Mutating a minibinder against a CsoR family regulator

The target is a CsoR family transcriptional regulator from Bacillota, possibly one domain of the full protein. The binding site lies on its C-terminal helices and the loop between them, where hydrophobic side chains sit among charged and polar ones.

Target sequence: MEKELNELPLVPEGESCDHVSGRKSHHSEVTKKNLVTRLNRIEGQIRGIKGLIEKDTYCDDVITQISATQSALNSVAKILLEGHLKSCVVERIQENDLEVVDELLVTVQRLMKK

The starting binder is a helical protein of 91 residues: SSPAEEILRRLDHPDAGEVLYRLGVILADTYRRQRASGRDDPATRANLRRARRLIPAIRRAMERRARRHPGDPTLRRDARDFARRARRALQ

Co-folded model of the target and the binder:
């Protein structure tokens, strides 16, 4: 089974919700470094697409690289969302603040455009 | 009706499955703990009422998505598992 119902990981040190101080999300330094590294790679992918266009690369090949870049961005968004679920959403639900569920589902709707 | 319930009725994107499942498990577990705690303050009562509405809405959303995407057996397994958890939590 790919999902195990009781395997929610412990919240790493430094990952918490600070909903009192203006709705900031606090990820661990490890998670932030991973996300920034992925975004740096995406910057390189975008520069690569620019080069392909400048060289008049065949349209299908350029669109394939655009699709790969979109997938990489979706991965960043899913990592952010998973971290938010495991830290801020869990914390606020346990504090009797179910408004976070509304906020989360609006965000999911935007990410998935439905 | 709340924004959450409205979104849940319309959300059938296949990539939403992981979020729905994790959210549902968190809500069902929190609901069970809050009921077992015996706390009866107004905030706890309001959260219990809201969770009672949200848990079935999440179950229905998961079931609908499993029907719309039969090629992904994970969706069906997660929906069945959550339905069991929801029933236990809401007893």
């Amino acid at each position: 089974m790919e999902k195990e119902l009781n395997e929610l990981p412990l919240v790493p040190e430094g990952e918490s919700c600070d909903h009192v101080s203006g709705r900031k999300s606090h990820h661990s330094e490890v998670t932030k470094k991973n996300l920034v590294t992925r975004l740096n790679r995406i910057e390189g992918q975008i520069r690569g697409i620019k080069g392909l266009i400048e060289k008049d690369t065949y349209c299908d090949d350029v669109i394939t690289q655009i699709s790969a870049t979109q997938s990489a961005l979706n991965s960043v968004a899913k990592i952010l969302l998973e971290g938010h679920l495991k830290s801020c959403v869990v914390e606020r639900i346990q504090e009797n603040d179910l408004e976070v569920v509304d906020e989360l589902l609006v965000t999911v709707q935007r990410l998935m455009k439905k | 009706s709340s924004p959450a319930e409205e979104i849940l009725r319309r959300l059938d994107h296949p990539d939403a499955g992981e979020v729905l499942y994790r959210l549902g498990v968190i809500l069902a577990d929190t609901y069970r703990r809050q009921r077992a705690s015996g706390r009866d303050d107004p905030a706890t009562r309001a959260n219990l009422r809201r969770a009672r509405r949200l848990i079935p809405a999440i179950r229905r959303a998961m079931e609908r998505r499993a029907r719309r995407h039969p090629g992904d057996p994970t969706l069906r397994r997660d929906a069945r598992d959550f339905a069991r958890r929801a029933r236990r939590a809401l007893q």

All structures and effects described here are computed predictions for the interface, not measurements. Each variant mutates the binder and is compared with the reference, the best design so far.

We begin with Q34H, in binder helix 2, where the glutamine hydrogen-bonds to N96 in the target's loop. In terms of predicted binding, Q34H is a step backward from the reference. The variant has no reliably modelled pose, so its contacts are unknown. A rigid imidazole ring may fit this spot less easily than a flexible amide.

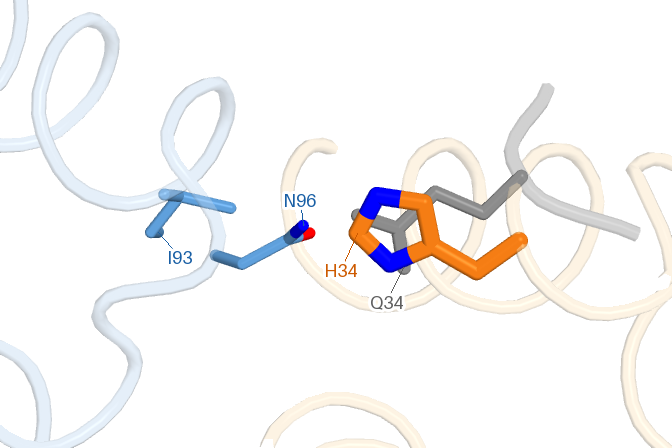
Q34H near target I93 and N96, with the old side chain in gray, the new one in orange and target residues in blue. Each close-up shows one of several predicted models, with close polar atoms joined by dashes; the text follows the consensus of the predictions, so the two can differ.

In L8T+E18H+R85K, only the helix 1 leucine has a steady contact to begin with, against target L105. The variant brings a loss of predicted affinity, and its position on the target is uncertain. A small polar threonine may cover L105 poorly, but the three mutations cannot be judged separately.

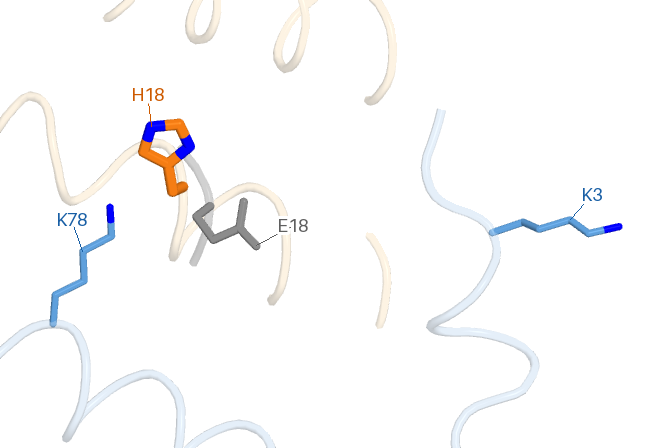
E18H with target K3 and K78.

D29N replaces a helix 2 aspartate that has no consistent contact with the target. With D29N, the binder is predicted to bind much more avidly. The asparagine makes no steady contact either, so contacts do not explain the gain. Removing a negative charge while keeping the shape could improve the electrostatics or the helix itself. D29N is carried forward in the new reference.

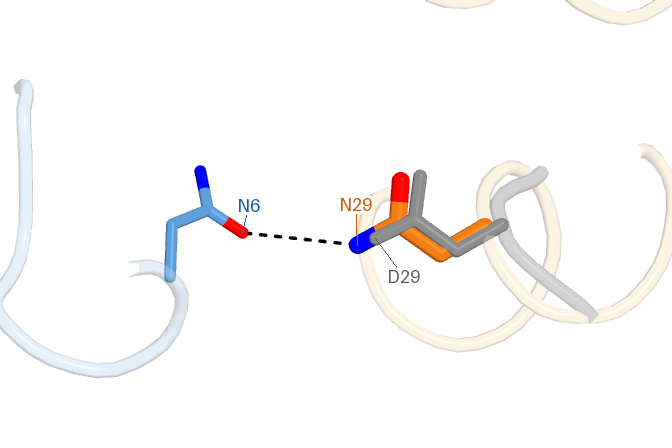
D29N with target N6.

E18Y+V25W+N47L changes two helix 2 residues that lack steady contacts, along with a helix 3 asparagine that hydrogen-bonds to target N96 and rests against N96 and L98. Relative to the reference, this variant is expected to bind about the same. Y18 lies against target K78, L81, E82 and L85, and W25 reaches target L5 and N6. L47 keeps the packing but cannot form the hydrogen bonds, and binder L27 loses touch with target L98. The added surface may merely offset these losses.

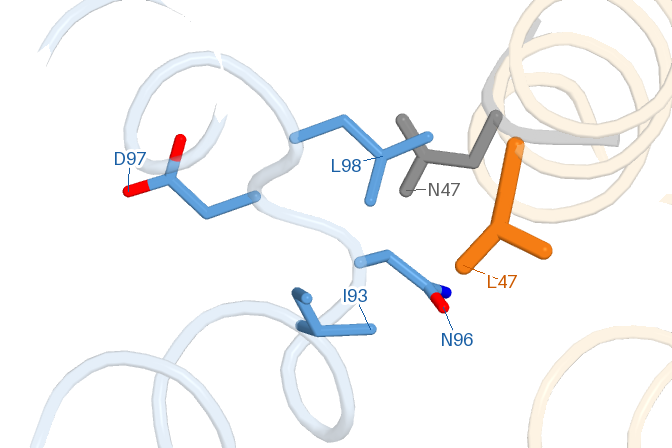
N47L with target I93, N96, D97 and L98.

Next is D12E+R22Y+D78S. Binder D12, in a loop, forms a salt bridge with target K114. R22, in helix 2, touches target L85 near the like-charged K86, and D78, in helix 4, touches target M1. For modelled binding, the combination is neither a gain nor a loss. Y22 packs against L85 and K86, while E12 and S78 hold no contacts and binder L27 again leaves target L98. Either the lost contacts matter little or the tyrosine compensates.

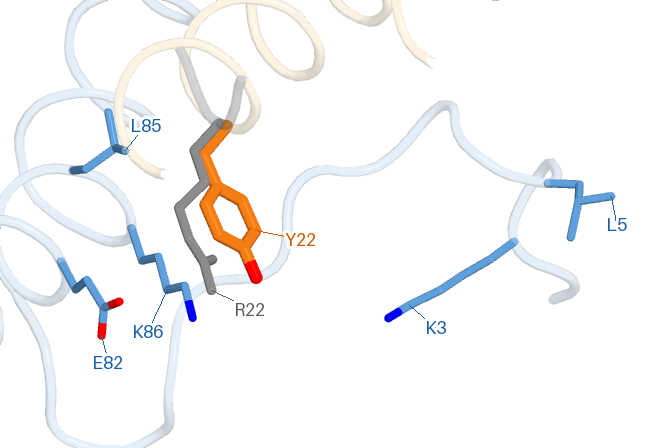
R22Y with target E82, L85 and K86 among its neighbours.

R22L alters that same arginine alone, beside target L85 and K86. The result is near parity in predicted affinity. Leucine keeps the L85 contact and removes the charge next to K86. Elsewhere, binder A16 meets target M112, but binder E18 sits close to the like-charged target E82. Covering L85 seems to be a job that several side chains can do.

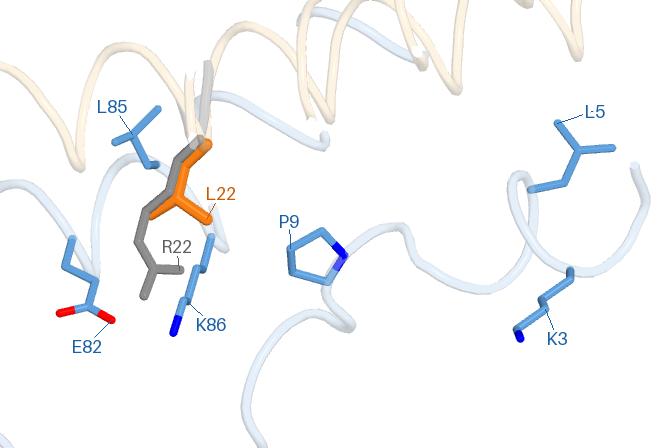
R22L with nearby target residues, including E82, L85 and K86.

D15K reverses a charge in helix 2, where the aspartate forms a salt bridge with target K78 and touches M112. With D15K, the binder is predicted to bind far less avidly. No dependable pose emerges. The likely cause is that an attraction to K78 becomes a repulsion between lysines.

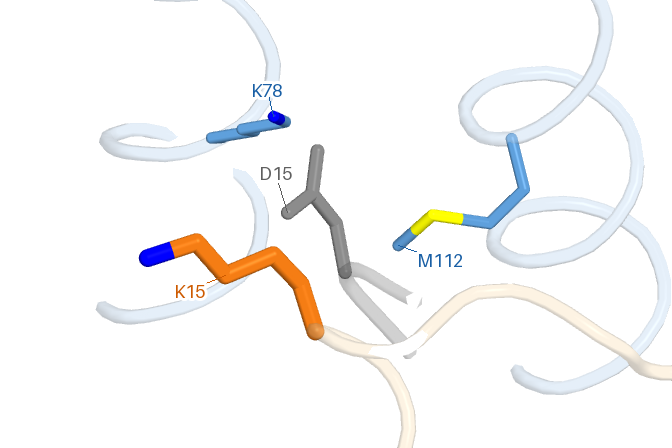
D15K with target K78 and M112.

T30N changes a helix 2 threonine that rests on target I93. Relative to the reference, T30N is expected to bind better. The asparagine keeps that packing and adds a hydrogen bond to the I93 backbone, while binder R33 gains one to the backbone of target Q94. Carbonyls at the end of a helix often lack partners, and the longer amide side chain probably helps to satisfy them. T30N joins D29N in the reference.

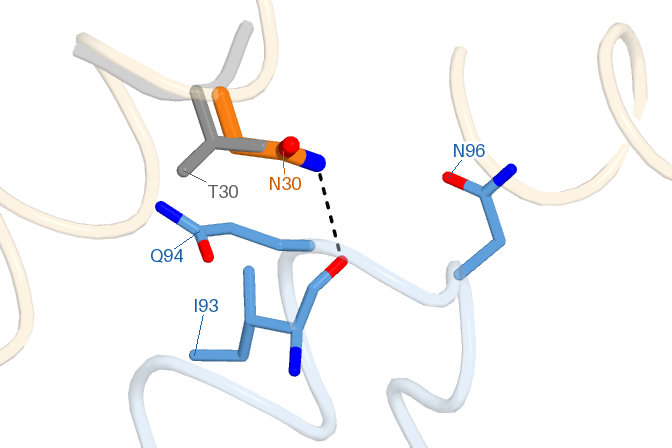
T30N with target I93, Q94 and N96.

Q34S returns to the glutamine that hydrogen-bonds to target N96. In terms of predicted binding, it leaves the design level with the reference. Serine makes no steady contact, binder R33 loses its bond to target Q94, and binder V19 parts from target V108. The glutamine's hydrogen bond thus appears dispensable, suggesting that the earlier setback came from accommodating histidine.

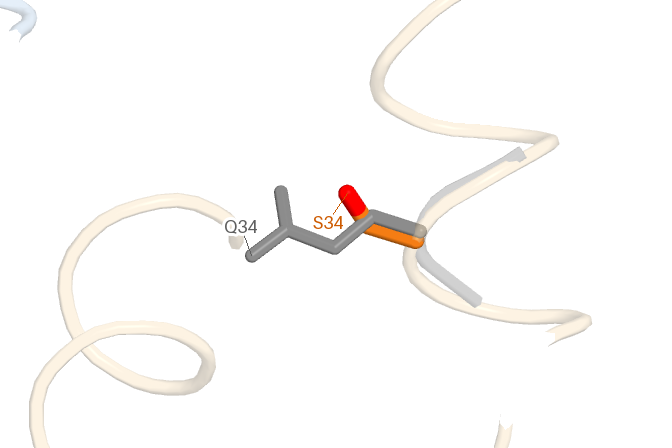
Q34S, with the old binder superimposed on the new pose and no target residue close enough to show.

S1G changes the binder's N-terminal residue, which has no lasting contact with the target. Predicted affinity stays about where it was. Glycine makes no contact either, as one might expect at a loose chain end.

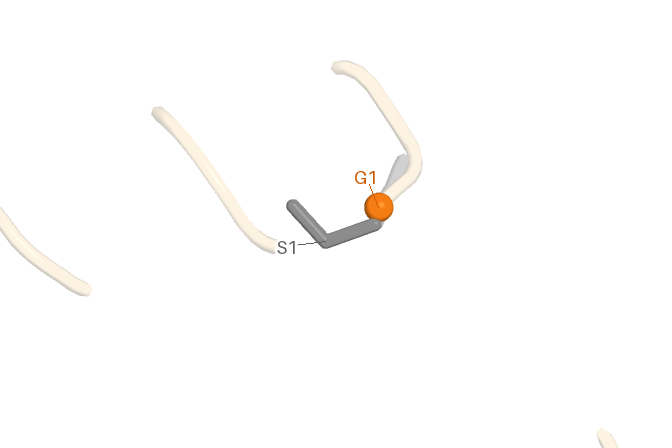
S1G, with no target residue close enough to show.

R22L is now tested on the reference containing T30N, in which the arginine forms a salt bridge with target E82 as well as lying by L85 and K86. The modelled binder may well hold the target just as before. Leucine retains the L85 contact, while binder V19 loses target V108. Giving up the attraction to E82 perhaps balances relief from the repulsion by K86.

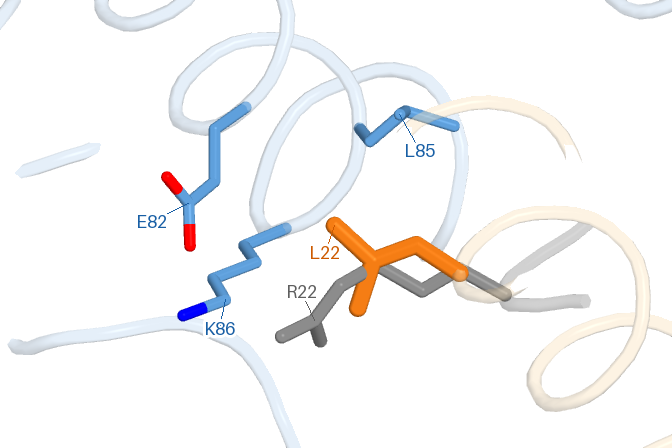
R22L with target E82, L85 and K86.

S1G+R22L+A51S combines those two mutations with one in helix 3, where the alanine only grazes target L98. Relative to the reference, the expected binding is essentially unchanged. S51 stays at the fringe of L98, and L22 touches target L85 and K86. Binder L23 and N30 pick up target L85 and Q94, respectively, while binder V19 and L54 lose target V108 and V101. These small shifts apparently cancel.

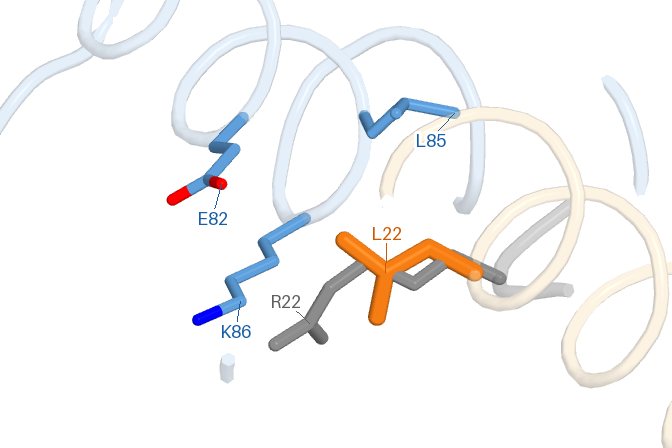
R22L in the combined variant, with target E82, L85 and K86.

L23A+R50G+A51I spans helices 2 and 3. Binder L23 nestles against target V101, L104 and L105. R50 packs against target L98 and forms salt bridges with E99 and D102, and A51 brushes L98. For predicted binding, this is a long step backward. A23 and G50 scarcely reach the target, and binder N30 and R33 lose their hydrogen bonds to its backbone. Although I51 now packs against L98, it probably cannot replace both a central hydrophobic side chain and the salt bridges. The share due to each mutation is unknown.

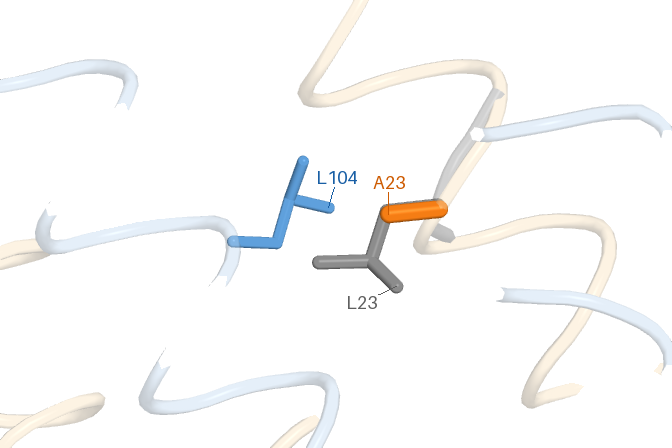
L23A with target L104, the old binder superimposed on the new pose.

I7V+L8D+L11S alters helix 1 and the following loop. Binder I7 touches target L105, V106 and Q109, L8 touches L105, and L11 touches V108. The variant shows a drop in predicted affinity. V7 contacts L105 and V108, D8 has no steady partner, and S11 hydrogen-bonds to the backbone of target M112. Binder A4 also loses its hydrogen bond to target D102. Smaller or more polar side chains likely cover this hydrophobic face less well, consistent with the earlier variant containing L8T.

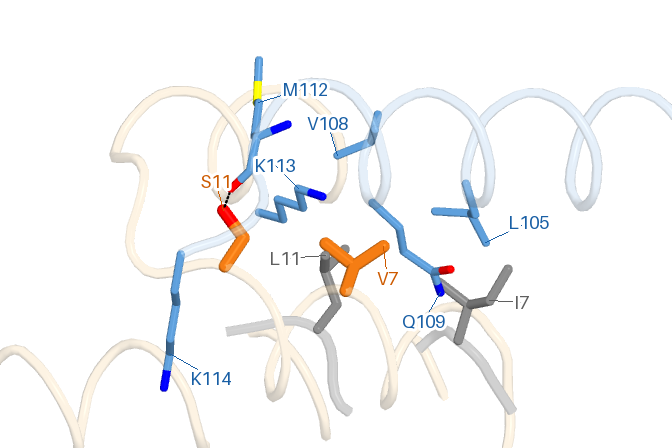
I7V and L11S with target residues including L105, V108, Q109 and M112, the old binder superimposed on the new pose.

D15S+R22L+L23Y falls entirely in helix 2, changing the partner of target K78, the arginine beside target E82 and L85, and the leucine against target V101, L104 and L105. With these mutations, the binder is predicted to bind much less avidly. Its pose cannot be assigned with confidence. Since R22L alone is neutral, suspicion falls on the loss of D15's charge, on crowding by the bulky Y23, or on both.

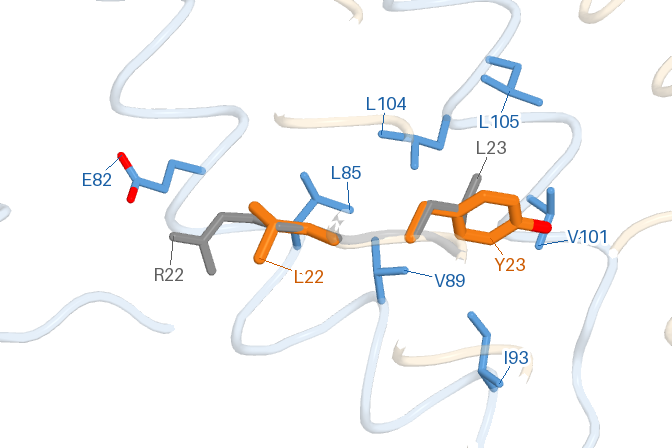
L23Y and R22L laid onto the earlier design's pose, with target residues including L85, V101, L104 and L105.

R22L+A51S+R65I takes the same arginine by target E82, L85 and K86, the alanine at the edge of target L98, and a helix 3 arginine with no steady contact. Relative to the reference, it is expected to bind better. L22 keeps L85, S51 still only grazes L98, and I65 makes no steady contact. Binder D15, L23 and N30 gain target M112, L85 and Q94, respectively, while binder L11 and V19 lose target V108. The contacts offer no clear explanation. The neutral result for S1G+R22L+A51S hints at an indirect effect of R65I, but that mutation is not tested alone. All three enter the reference.

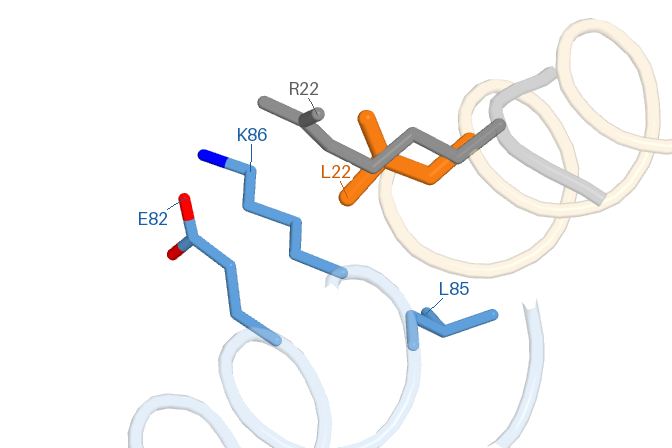
R22L in this variant, with target E82, L85 and K86.

D12N neutralizes a loop aspartate that now only skims target K114. In terms of predicted binding, it is neither a gain nor a loss. The asparagine has no steady contact, and the aspartate probably had little to lose. The reference is unchanged.

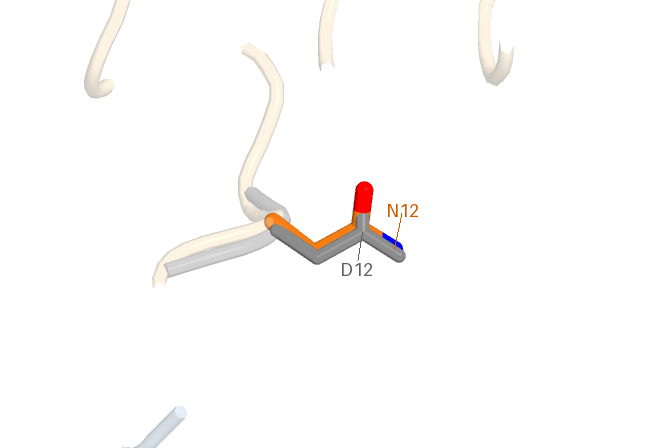
D12N, with the old binder superimposed on the new pose and no target residue close enough to show.

The best design overall carries R22L+D29N+T30N+A51S+R65I. Its interface is modelled with confidence, and it is predicted to bind far better than the starting design.

Final sequence: SSPAEEILRRLDHPDAGEVLYLLGVILANNYRRQRASGRDDPATRANLRRSRRLIPAIRRAMERIARRHPGDPTLRRDARDFARRARRALQ

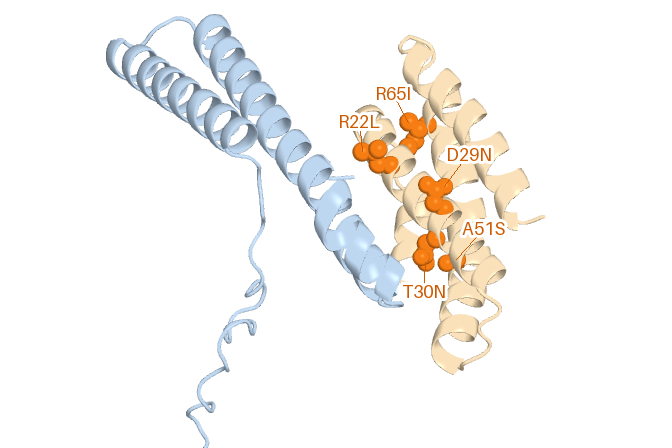
The final complex, with the target in pale blue, the binder in pale orange and the side chains that differ from the start as orange spheres.

Against this target, the predictions favor a hydrophobic centre bordered by matched polar groups. Binder L23 covers target L85, V101, L104 and L105, flanked by V19, I26, L27 and L54, while I7 and L8 cover the helix face around target L105. Medium-sized aliphatic side chains suit these positions. At the border, the predictions favor an acidic residue at binder position 15 facing target K78, and asparagine at 30 bonding to the backbone of target I93. Binder R50, paired with target D102, and N47, bonded to target N96, also appear worth keeping, although neither is tested alone. Asparagine is strongly preferred to aspartate at binder position 29, despite making no steady contact.

Binder positions 1, 12 and 22 tolerate the substitutions tried, and 34 accepts serine. The predictions argue against lysine at 15 and histidine at 34. With less certainty, because these mutations come in groups, they also discourage alanine or tyrosine at 23, glycine at 50, and polar residues in place of the leucines at 8 and 11.